Review of an antibody Fv against a mycobacterial forkhead-associated protein

An arginine in a target loop, held between the antibody's heavy and light chains, was the most distinctive residue of this site. The target was a forkhead-associated protein from Mycobacteriaceae, possibly a single domain of it. All structures and binding outcomes here were computed predictions, and none was measured.

Target sequence: MGQPESHERDSSIIVDLSEAAMHMYTAAIDALPFAEDRKFHKRADVVLSGMRKLRAALTDAASTNRPSPAVIVALSNVRRRYDALMEHAAAAPGSSLGQQLYVTRVHAKLSANEVANGAGLRADLLDELEAGETPTDEDAAKIKDAIAALGGVPGTEHLQPVPEPQEPEPEVHEEPADEHVNGWDESLVTEHAG

Starting design: VH: QVQLVQSGAEVKKPGASVKVSCKASGYTFTDAEMNWVRQATGQGLEWMGWIDPDDGKTGYAQKFQGRVTMTRNTSISTAYMELSSLRSEDTAVYYCARTLIWTRTSYMDYWGQGTTVTVSS VL: QSVLTQPPSVSAAPGQKVTISCSGSSSNIGRFGVSWYQQLPGTAPKLLIYDNSKRASGIPDRFSGSKSGTSATLGITGLQTGDEADYYCGTLDGSPSSADVFGGGTKLTVL

Backbone model:
Amino acid sequence: MGQPESHERDSSIIVDLSEAAMHMYTAAIDALPFAEDRKFHKRADVVLSGMRKLRAALTDAASTNRPSPAVIVALSNVRRRYDALMEHAAAAPGSSLGQQLYVTRVHAKLSANEVANGAGLRADLLDELEAGETPTDEDAAKIKDAIAALGGVPGTEHLQPVPEPQEPEPEVHEEPADEHVNGWDESLVTEHAG
Amino acid sequence: QVQLVQSGAEVKKPGASVKVSCKASGYTFTDAEMNWVRQATGQGLEWMGWIDPDDGKTGYAQKFQGRVTMTRNTSISTAYMELSSLRSEDTAVYYCARTLIWTRTSYMDYWGQGTTVTVSS
Amino acid sequence: QSVLTQPPSVSAAPGQKVTISCSGSSSNIGRFGVSWYQQLPGTAPKLLIYDNSKRASGIPDRFSGSKSGTSATLGITGLQTGDEADYYCGTLDGSPSSADVFGGGTKLTVL
Repeated sequence: MGQPESHERDSSIIVDLSEAAMHMYTAAIDALPFAEDRKFHKRADVVLSGMRKLRAALTDAASTNRPSPAVIVALSNVRRRYDALMEHAAAAPGSSLGQQLYVTRVHAKLSANEVANGAGLRADLLDELEAGETPTDEDAAKIKDAIAALGGVPGTEHLQPVPEPQEPEPEVHEEPADEHVNGWDESLVTEHAG
Repeated sequence: QVQLVQSGAEVKKPGASVKVSCKASGYTFTDAEMNWVRQATGQGLEWMGWIDPDDGKTGYAQKFQGRVTMTRNTSISTAYMELSSLRSEDTAVYYCARTLIWTRTSYMDYWGQGTTVTVSS
Repeated sequence: QSVLTQPPSVSAAPGQKVTISCSGSSSNIGRFGVSWYQQLPGTAPKLLIYDNSKRASGIPDRFSGSKSGTSATLGITGLQTGDEADYYCGTLDGSPSSADVFGGGTKLTVL
């Protein structure tokens, strides 16, 4: 009786701790700036780092010969939130190659070992890259090739600079009687002038 | 108490460079970005760029790209802005201003006293 | 000119209310939080309002901020002669890359 209760108590403790931690991480994710904010990556990386540690702990708990269903569900929830934030970060301006490789690999449903073997990379390099390590120039070229071969980062195919004015159109402020510096009917001319 | 103390006024000739310092105290220097903002006499505020003191990453306003360099020395909690190829139009007061990293939105909550740079032949 | 448009000047008598507008676009005010700065003559700017409507530490509640769409407003009630200053709005502009932008400034005169 005590041995089954002790095993279930240990699994319940890690699940309860995971739920408490994920409440905190969810609040931190909700407080992140927009991805175009230069603070985004630094802020997101702190949350991602914490969730990687939680994912590792739950993965260890799930690697016993009979992991509880609650541990499996907790691990699935952490993975889902982690992958969602990684996808958001990888699509953001200034994302690392490691983030880009991670999300393209996960979308292709390939393991880190499978991608490392196919790209000619050290197997443990992918974990280092996911954690933010900067690759060598040689490895960076292989990483870019792997990303392209796996279809590119999801959700970035439509991200291109939109031509836009750097400033609002100037207003002639020193000529109050004539609000238009070219104060004639420009409808025909302006529409044809580029 | 947060305080940003800048270096003293500078008089420069066209074509020279100027390097303004901003020493921070009263907070963890690497918890905030440092911005540089200038203001010509009778004019508005003009953002020049930022530096993240933790990793040294920078971003510059397009107008200053190629002429401005922002650096820092974390051991003395000091940020620097260097503007090269000075012209008379660069005559202005130069401010440092911090933006906390760990807030949802960005705003400059503390400013240095300003450094007057005069560029004249 | 400035990315954010402010009136060049406003005036009101002591004790009255004034508002200062700041007009931007979907790439700045429409997306990011707005801040307001006070610059007394001969001094550095000082933060008044951040995140559209939150007062900085030590700022009395007669200063208020709001945002609607791509425009922001600073309100000042109970005007005092010490409120004579230049006022700037500021925000991020995400187009094409994250940069800080300011309005052209509004000179407040208390008559």

Numbering is sequential along each chain, and binder residues are labelled heavy or light. At the start, that arginine, target R38, formed salt bridges with heavy E33 and light D100, lay against heavy W50 and hydrogen-bonded to heavy N35. Heavy D52 and D54 paired with target K42, while CDR-H3 hydrogen-bonded to target K39 and R43. The light chain covered target F34, E36 and D37. Each round was compared with the parent sequence, meaning the best design up to that point.

1. The heavy I101D and T103Y substitutions severely compromised predicted affinity and were dropped. Heavy I101 had rested against target K42 and R43, and heavy T103 had hydrogen-bonded to target K39 and R43. The variant could not be placed reliably. Lost nonpolar packing or a ring crowding the threonine's position could have been responsible, even with an acid added near basic residues.

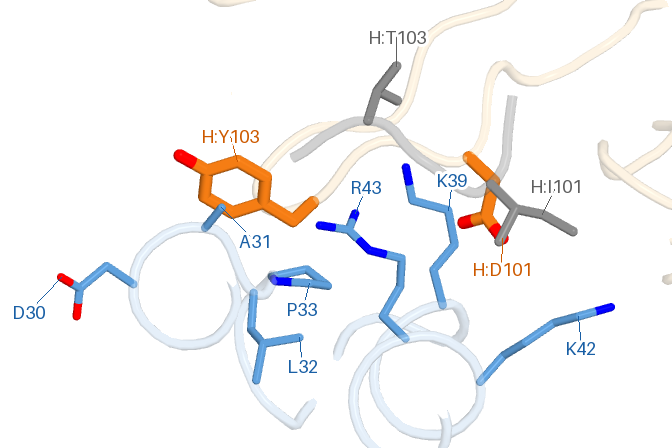
Heavy I101D and T103Y laid onto the parent pose near target K39, K42 and R43, with old side chains gray, new ones orange and target residues blue. The close-ups each come from a single predicted structure, whose polar contacts are dashed; only those that persist from model to model count as bonds in the text.

2. My guess from the prediction is that heavy M108F weakened binding, and the parent sequence stayed. The methionine had made no lasting target contact, and the variant's placement was uncertain, so contacts did not explain the loss. A rigid ring may have disturbed the base of CDR-H3.

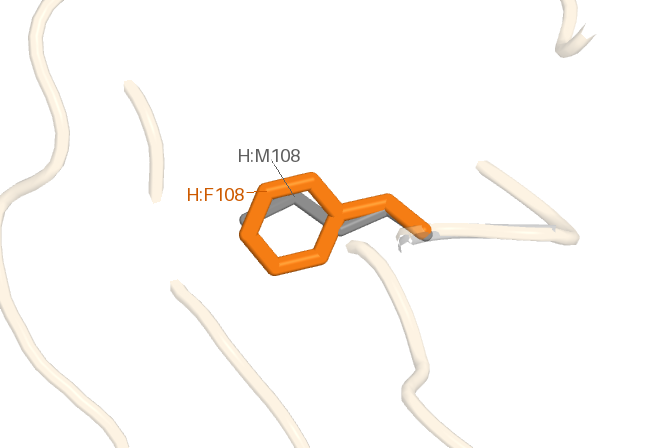
Heavy M108F laid onto the parent pose, with no target residue close enough to draw.

3. Computationally, the binder carrying heavy E33D and light R31I bound less favorably than the parent sequence and was set aside. Heavy E33 had formed a salt bridge with target R38, and light R31 with target E36. No dependable complex emerged. The shorter aspartate may have fallen short of its partner, and isoleucine had no charge to offer.

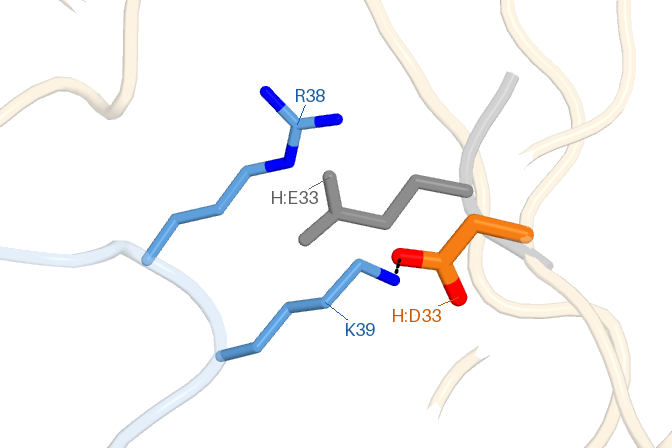
Heavy E33D with target R38 and K39.

4. The heavy W102K and light D100Y substitutions sharply reduced predicted affinity, and neither was kept. The tryptophan had lain against target R43 and V46, and the aspartate had paired with target R38. Without a trustworthy model of the variant, I could only infer that adding a positive charge and removing a negative one suited this basic surface poorly.

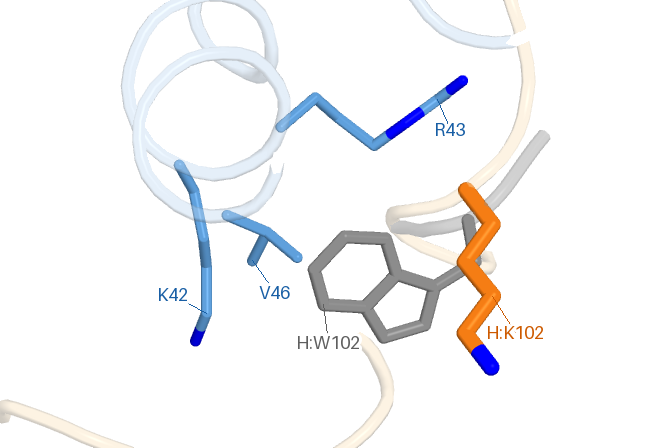
Heavy W102K laid onto the parent pose beside target K42, R43 and V46.

5. My reading of the model is that light G94S strengthened binding, and it entered the parent sequence. The glycine in CDR-L3 had made no persistent contact, whereas the serine packed against target E36. The binder also shifted, and heavy R104 lost its packing against target A31. The gain may have come from the new contact or from a less flexible loop.

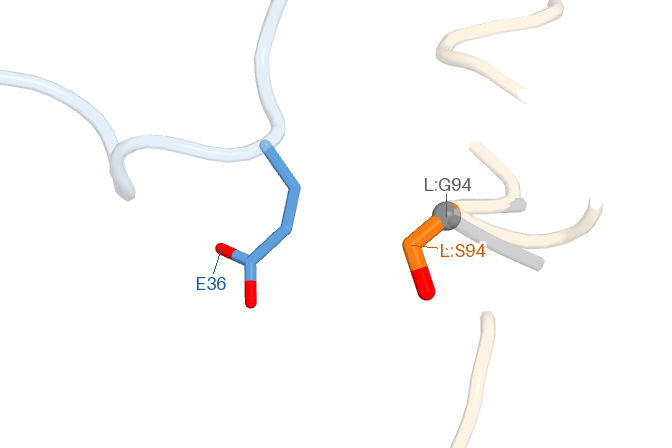
Light G94S with target E36.

6. Computationally, the binder carrying heavy R104H and light L92Y bound far less favorably than the parent sequence and was discarded. Heavy R104 had only grazed target A31, P33 and R43 in this parent, while light L92 had sat against target D37. The variant found no convincing placement. Tyrosine may have been too bulky there, but its effect could not be separated from the histidine's.

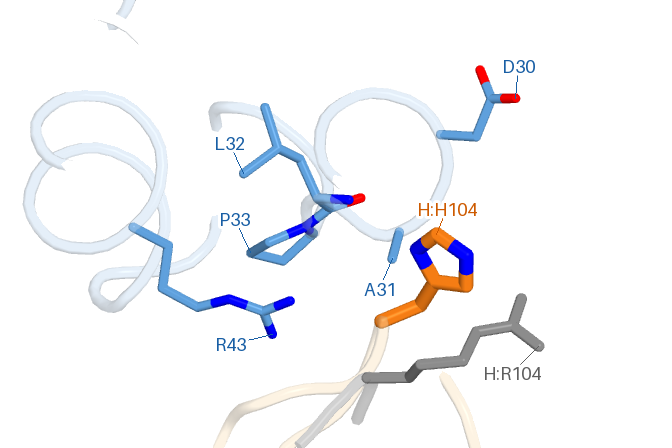
Heavy R104H laid onto the parent pose near target D30, A31, L32, P33 and R43.

7. The light R31K and S94R substitutions lowered predicted affinity and were not retained. Light K31 preserved the packing against target F34 and the salt bridge to target E36, and light R94 touched that glutamate as the serine had. The binder shifted, but these similar contacts left the loss unexplained.

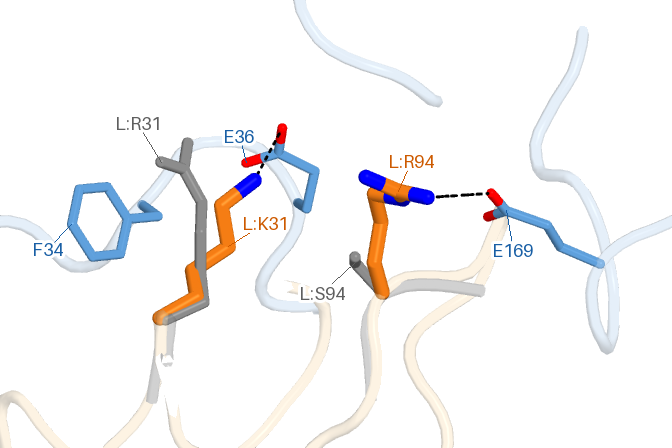
Light R31K and S94R near target F34, E36 and E169, with the old binder laid onto the new pose.

8. My guess from the computed result is that heavy D52N with G59K greatly weakened binding, so the parent sequence stood. Heavy D52 had packed against target K42 and formed a salt bridge with it, while heavy G59 had no regular partner. The variant's position was unresolved. Both substitutions made CDR-H2 less negative, which plausibly reduced its attraction to the target lysine.

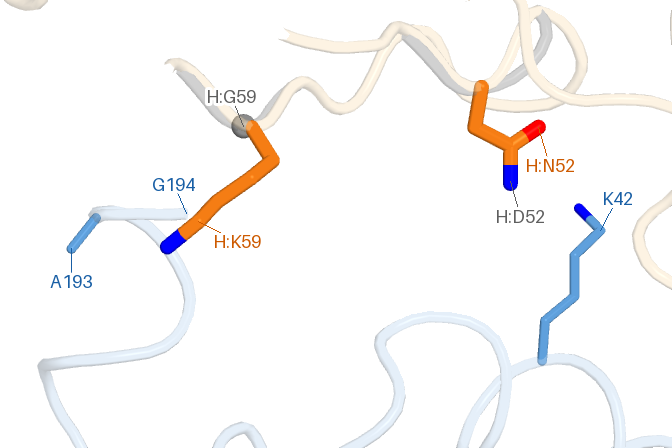
Heavy D52N and G59K laid onto the parent pose near target K42, A193 and G194.

9. Computationally, the binder carrying heavy T99I and T105N bound more favorably than the parent sequence, and both substitutions were carried forward. Heavy T99 had brushed target K39, and the isoleucine brushed target R38 as well. Heavy N105 kept the backbone hydrogen bond to target K39. The binder sat differently, and such small contact changes did not account for the gain or single out either substitution.

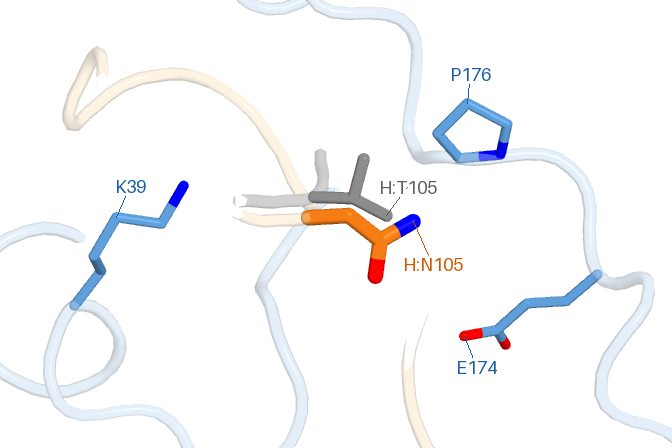
Heavy T105N near target K39, E174 and P176, with the old binder laid onto the new pose.

10. The heavy N105D and light R31Y substitutions compromised predicted affinity and were left behind. In an altered pose, heavy D105 still made the backbone hydrogen bond to target K39. Light Y31 lay against target F34 and E36, but offered the glutamate a hydrogen bond in place of the arginine's salt bridge. Losing that charge pair was a plausible cause, though it was not tested alone.

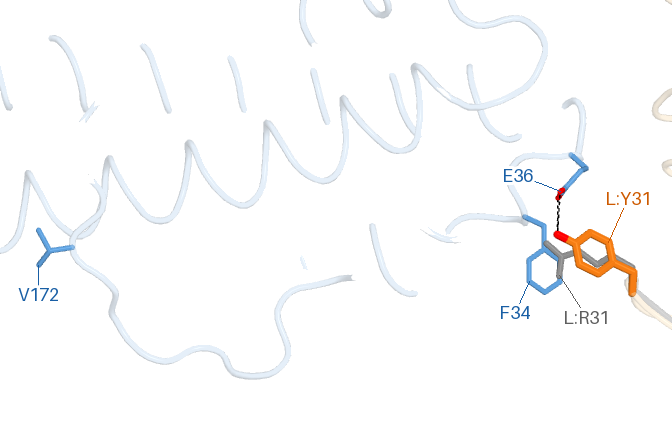
Light R31Y with target F34, E36 and V172.

11. My reading of the prediction is that heavy E33Y with D109A weakened binding severely, and the pair was rejected. Heavy E33 had supplied both packing and an opposing charge to target R38, whereas heavy D109 had no stable target contact. The complex could not be modelled with confidence. As in round 3, the result suggested a need for the glutamate, but a second substitution again clouded the inference.

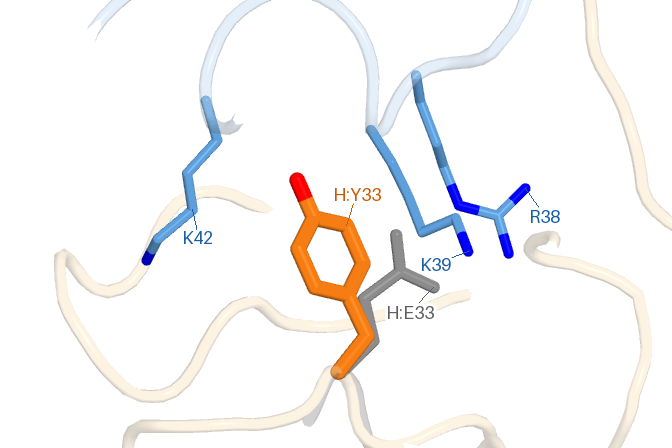
Heavy E33Y laid onto the parent pose beside target R38, K39 and K42.

12. Computationally, the binder carrying light I29M and S57K bound comparably to the parent sequence, which stayed in place. Neither position, in CDR-L1 and CDR-L2 respectively, engaged the target consistently before or after. That fitted the neutral outcome, although the modelled pose differed.

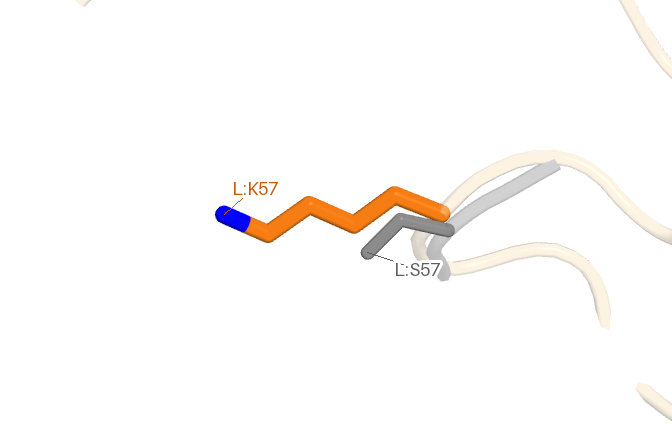
Light S57K with the old binder laid onto the new pose and no target residue near enough to draw.

13. The heavy N105L and S106Y substitutions reduced predicted affinity and were not adopted. The leucine retained the backbone hydrogen bond to target K39. Heavy S106 had only skimmed target D37 and K39, while the tyrosine packed against target D37, R38 and K39 and hydrogen-bonded to the aspartate. The added contacts did not explain the loss, although fitting the larger ring may have forced the accompanying change of pose.

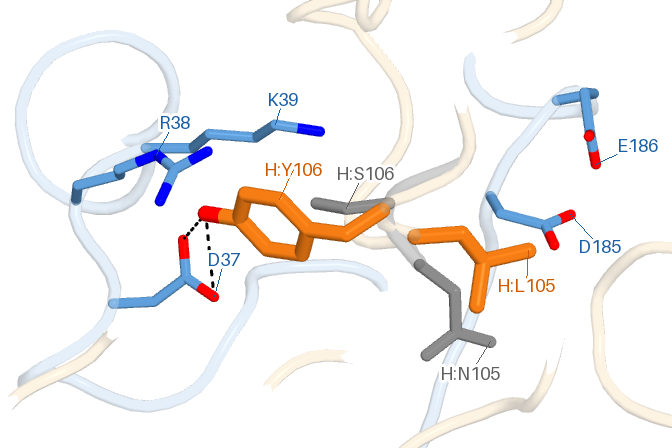
Heavy N105L and S106Y near target D37, R38 and K39, with the old binder laid onto the new pose.

14. My guess from the model is that heavy R104P weakened binding, so the arginine remained. In this parent it had hydrogen-bonded to the backbone of target D30 and L32 and leaned on target A31. Proline, in a different pose, made only glancing contact with target P33 and R43. It could not donate those hydrogen bonds, and its ring may also have constrained CDR-H3 unfavorably.

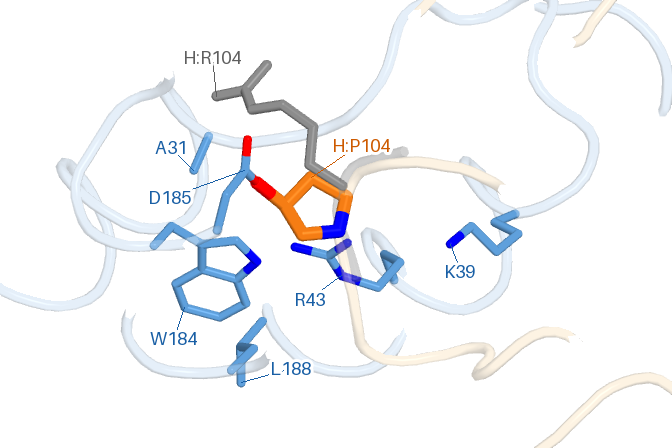
Heavy R104P near target A31, K39 and R43, with the old binder laid onto the new pose.

15. Computationally, the binder carrying heavy P53N and L100D bound more favorably than the parent sequence and replaced it. Heavy position 53 had no sustained target contact with either residue, and heavy D100 kept the leucine's backbone hydrogen bond to target K39. The pose changed, and direct contacts offered no explanation. Extra negative charge near the basic site or a more pliable CDR-H2 could have helped.

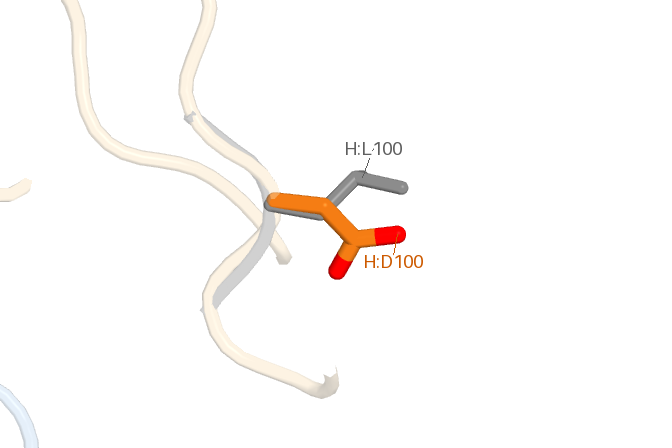
Heavy L100D with the old binder laid onto the new pose and no target residue close enough to draw.

16. The heavy D55Y and light V101W substitutions greatly compromised predicted affinity and were dropped. Heavy D55 had formed a salt bridge with target K42, against which the tyrosine merely packed. Light V101 had lacked a steady partner, and the tryptophan just reached target R38 in a changed pose. Either the missing charge or the added bulk could have caused the loss.

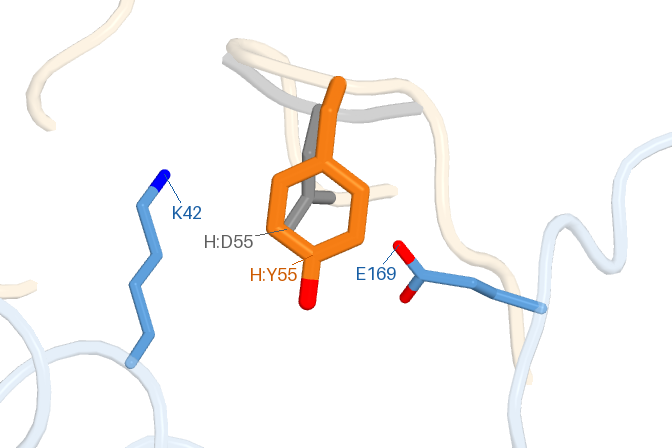
Heavy D55Y near target K42 and E169, with the old binder laid onto the new pose.

The best design came from round 15 and carried heavy P53N, T99I, L100D and T105N with light G94S. It was predicted to bind far better than the starting design, with moderate confidence in the modelled interface.

Final design: VH: QVQLVQSGAEVKKPGASVKVSCKASGYTFTDAEMNWVRQATGQGLEWMGWIDNDDGKTGYAQKFQGRVTMTRNTSISTAYMELSSLRSEDTAVYYCARIDIWTRNSYMDYWGQGTTVTVSS VL: QSVLTQPPSVSAAPGQKVTISCSGSSSNIGRFGVSWYQQLPGTAPKLLIYDNSKRASGIPDRFSGSKSGTSATLGITGLQTGDEADYYCGTLDSSPSSADVFGGGTKLTVL

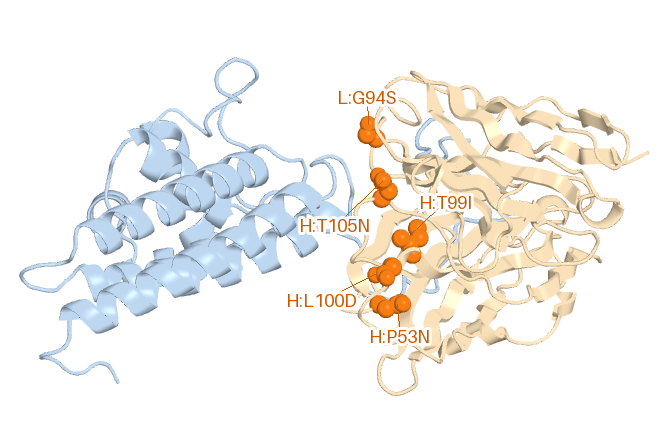
The final complex, with the target pale blue, the binder pale orange and side chains that differ from the start shown as orange spheres.

Overall, the predictions favored acidic side chains facing the target's basic residues: heavy E33 and light D100 at target R38, supported by heavy N35 and W50, and heavy D52, D54 and D55 at target K42. In CDR-H3 they favored nonpolar bulk at heavy I101 and W102 against target K42, R43 and V46, a small hydroxyl at heavy T103, and a long hydrogen-bond donor at heavy R104, along with backbone bonds to target K39. Against target F34, E36 and D37, they favored arginine at light 31, nonpolar packing from light F32 and L92, and serine at light 94.

Most of these preferences rested on paired substitutions or on contacts alone. Predicted gains came at positions that had offered little or only backbone contact, though other substitutions at such positions lost ground. The predictions argued against removing salt bridges, placing proline at heavy 104 or introducing large aromatic side chains, since every variant that gained one fared worse.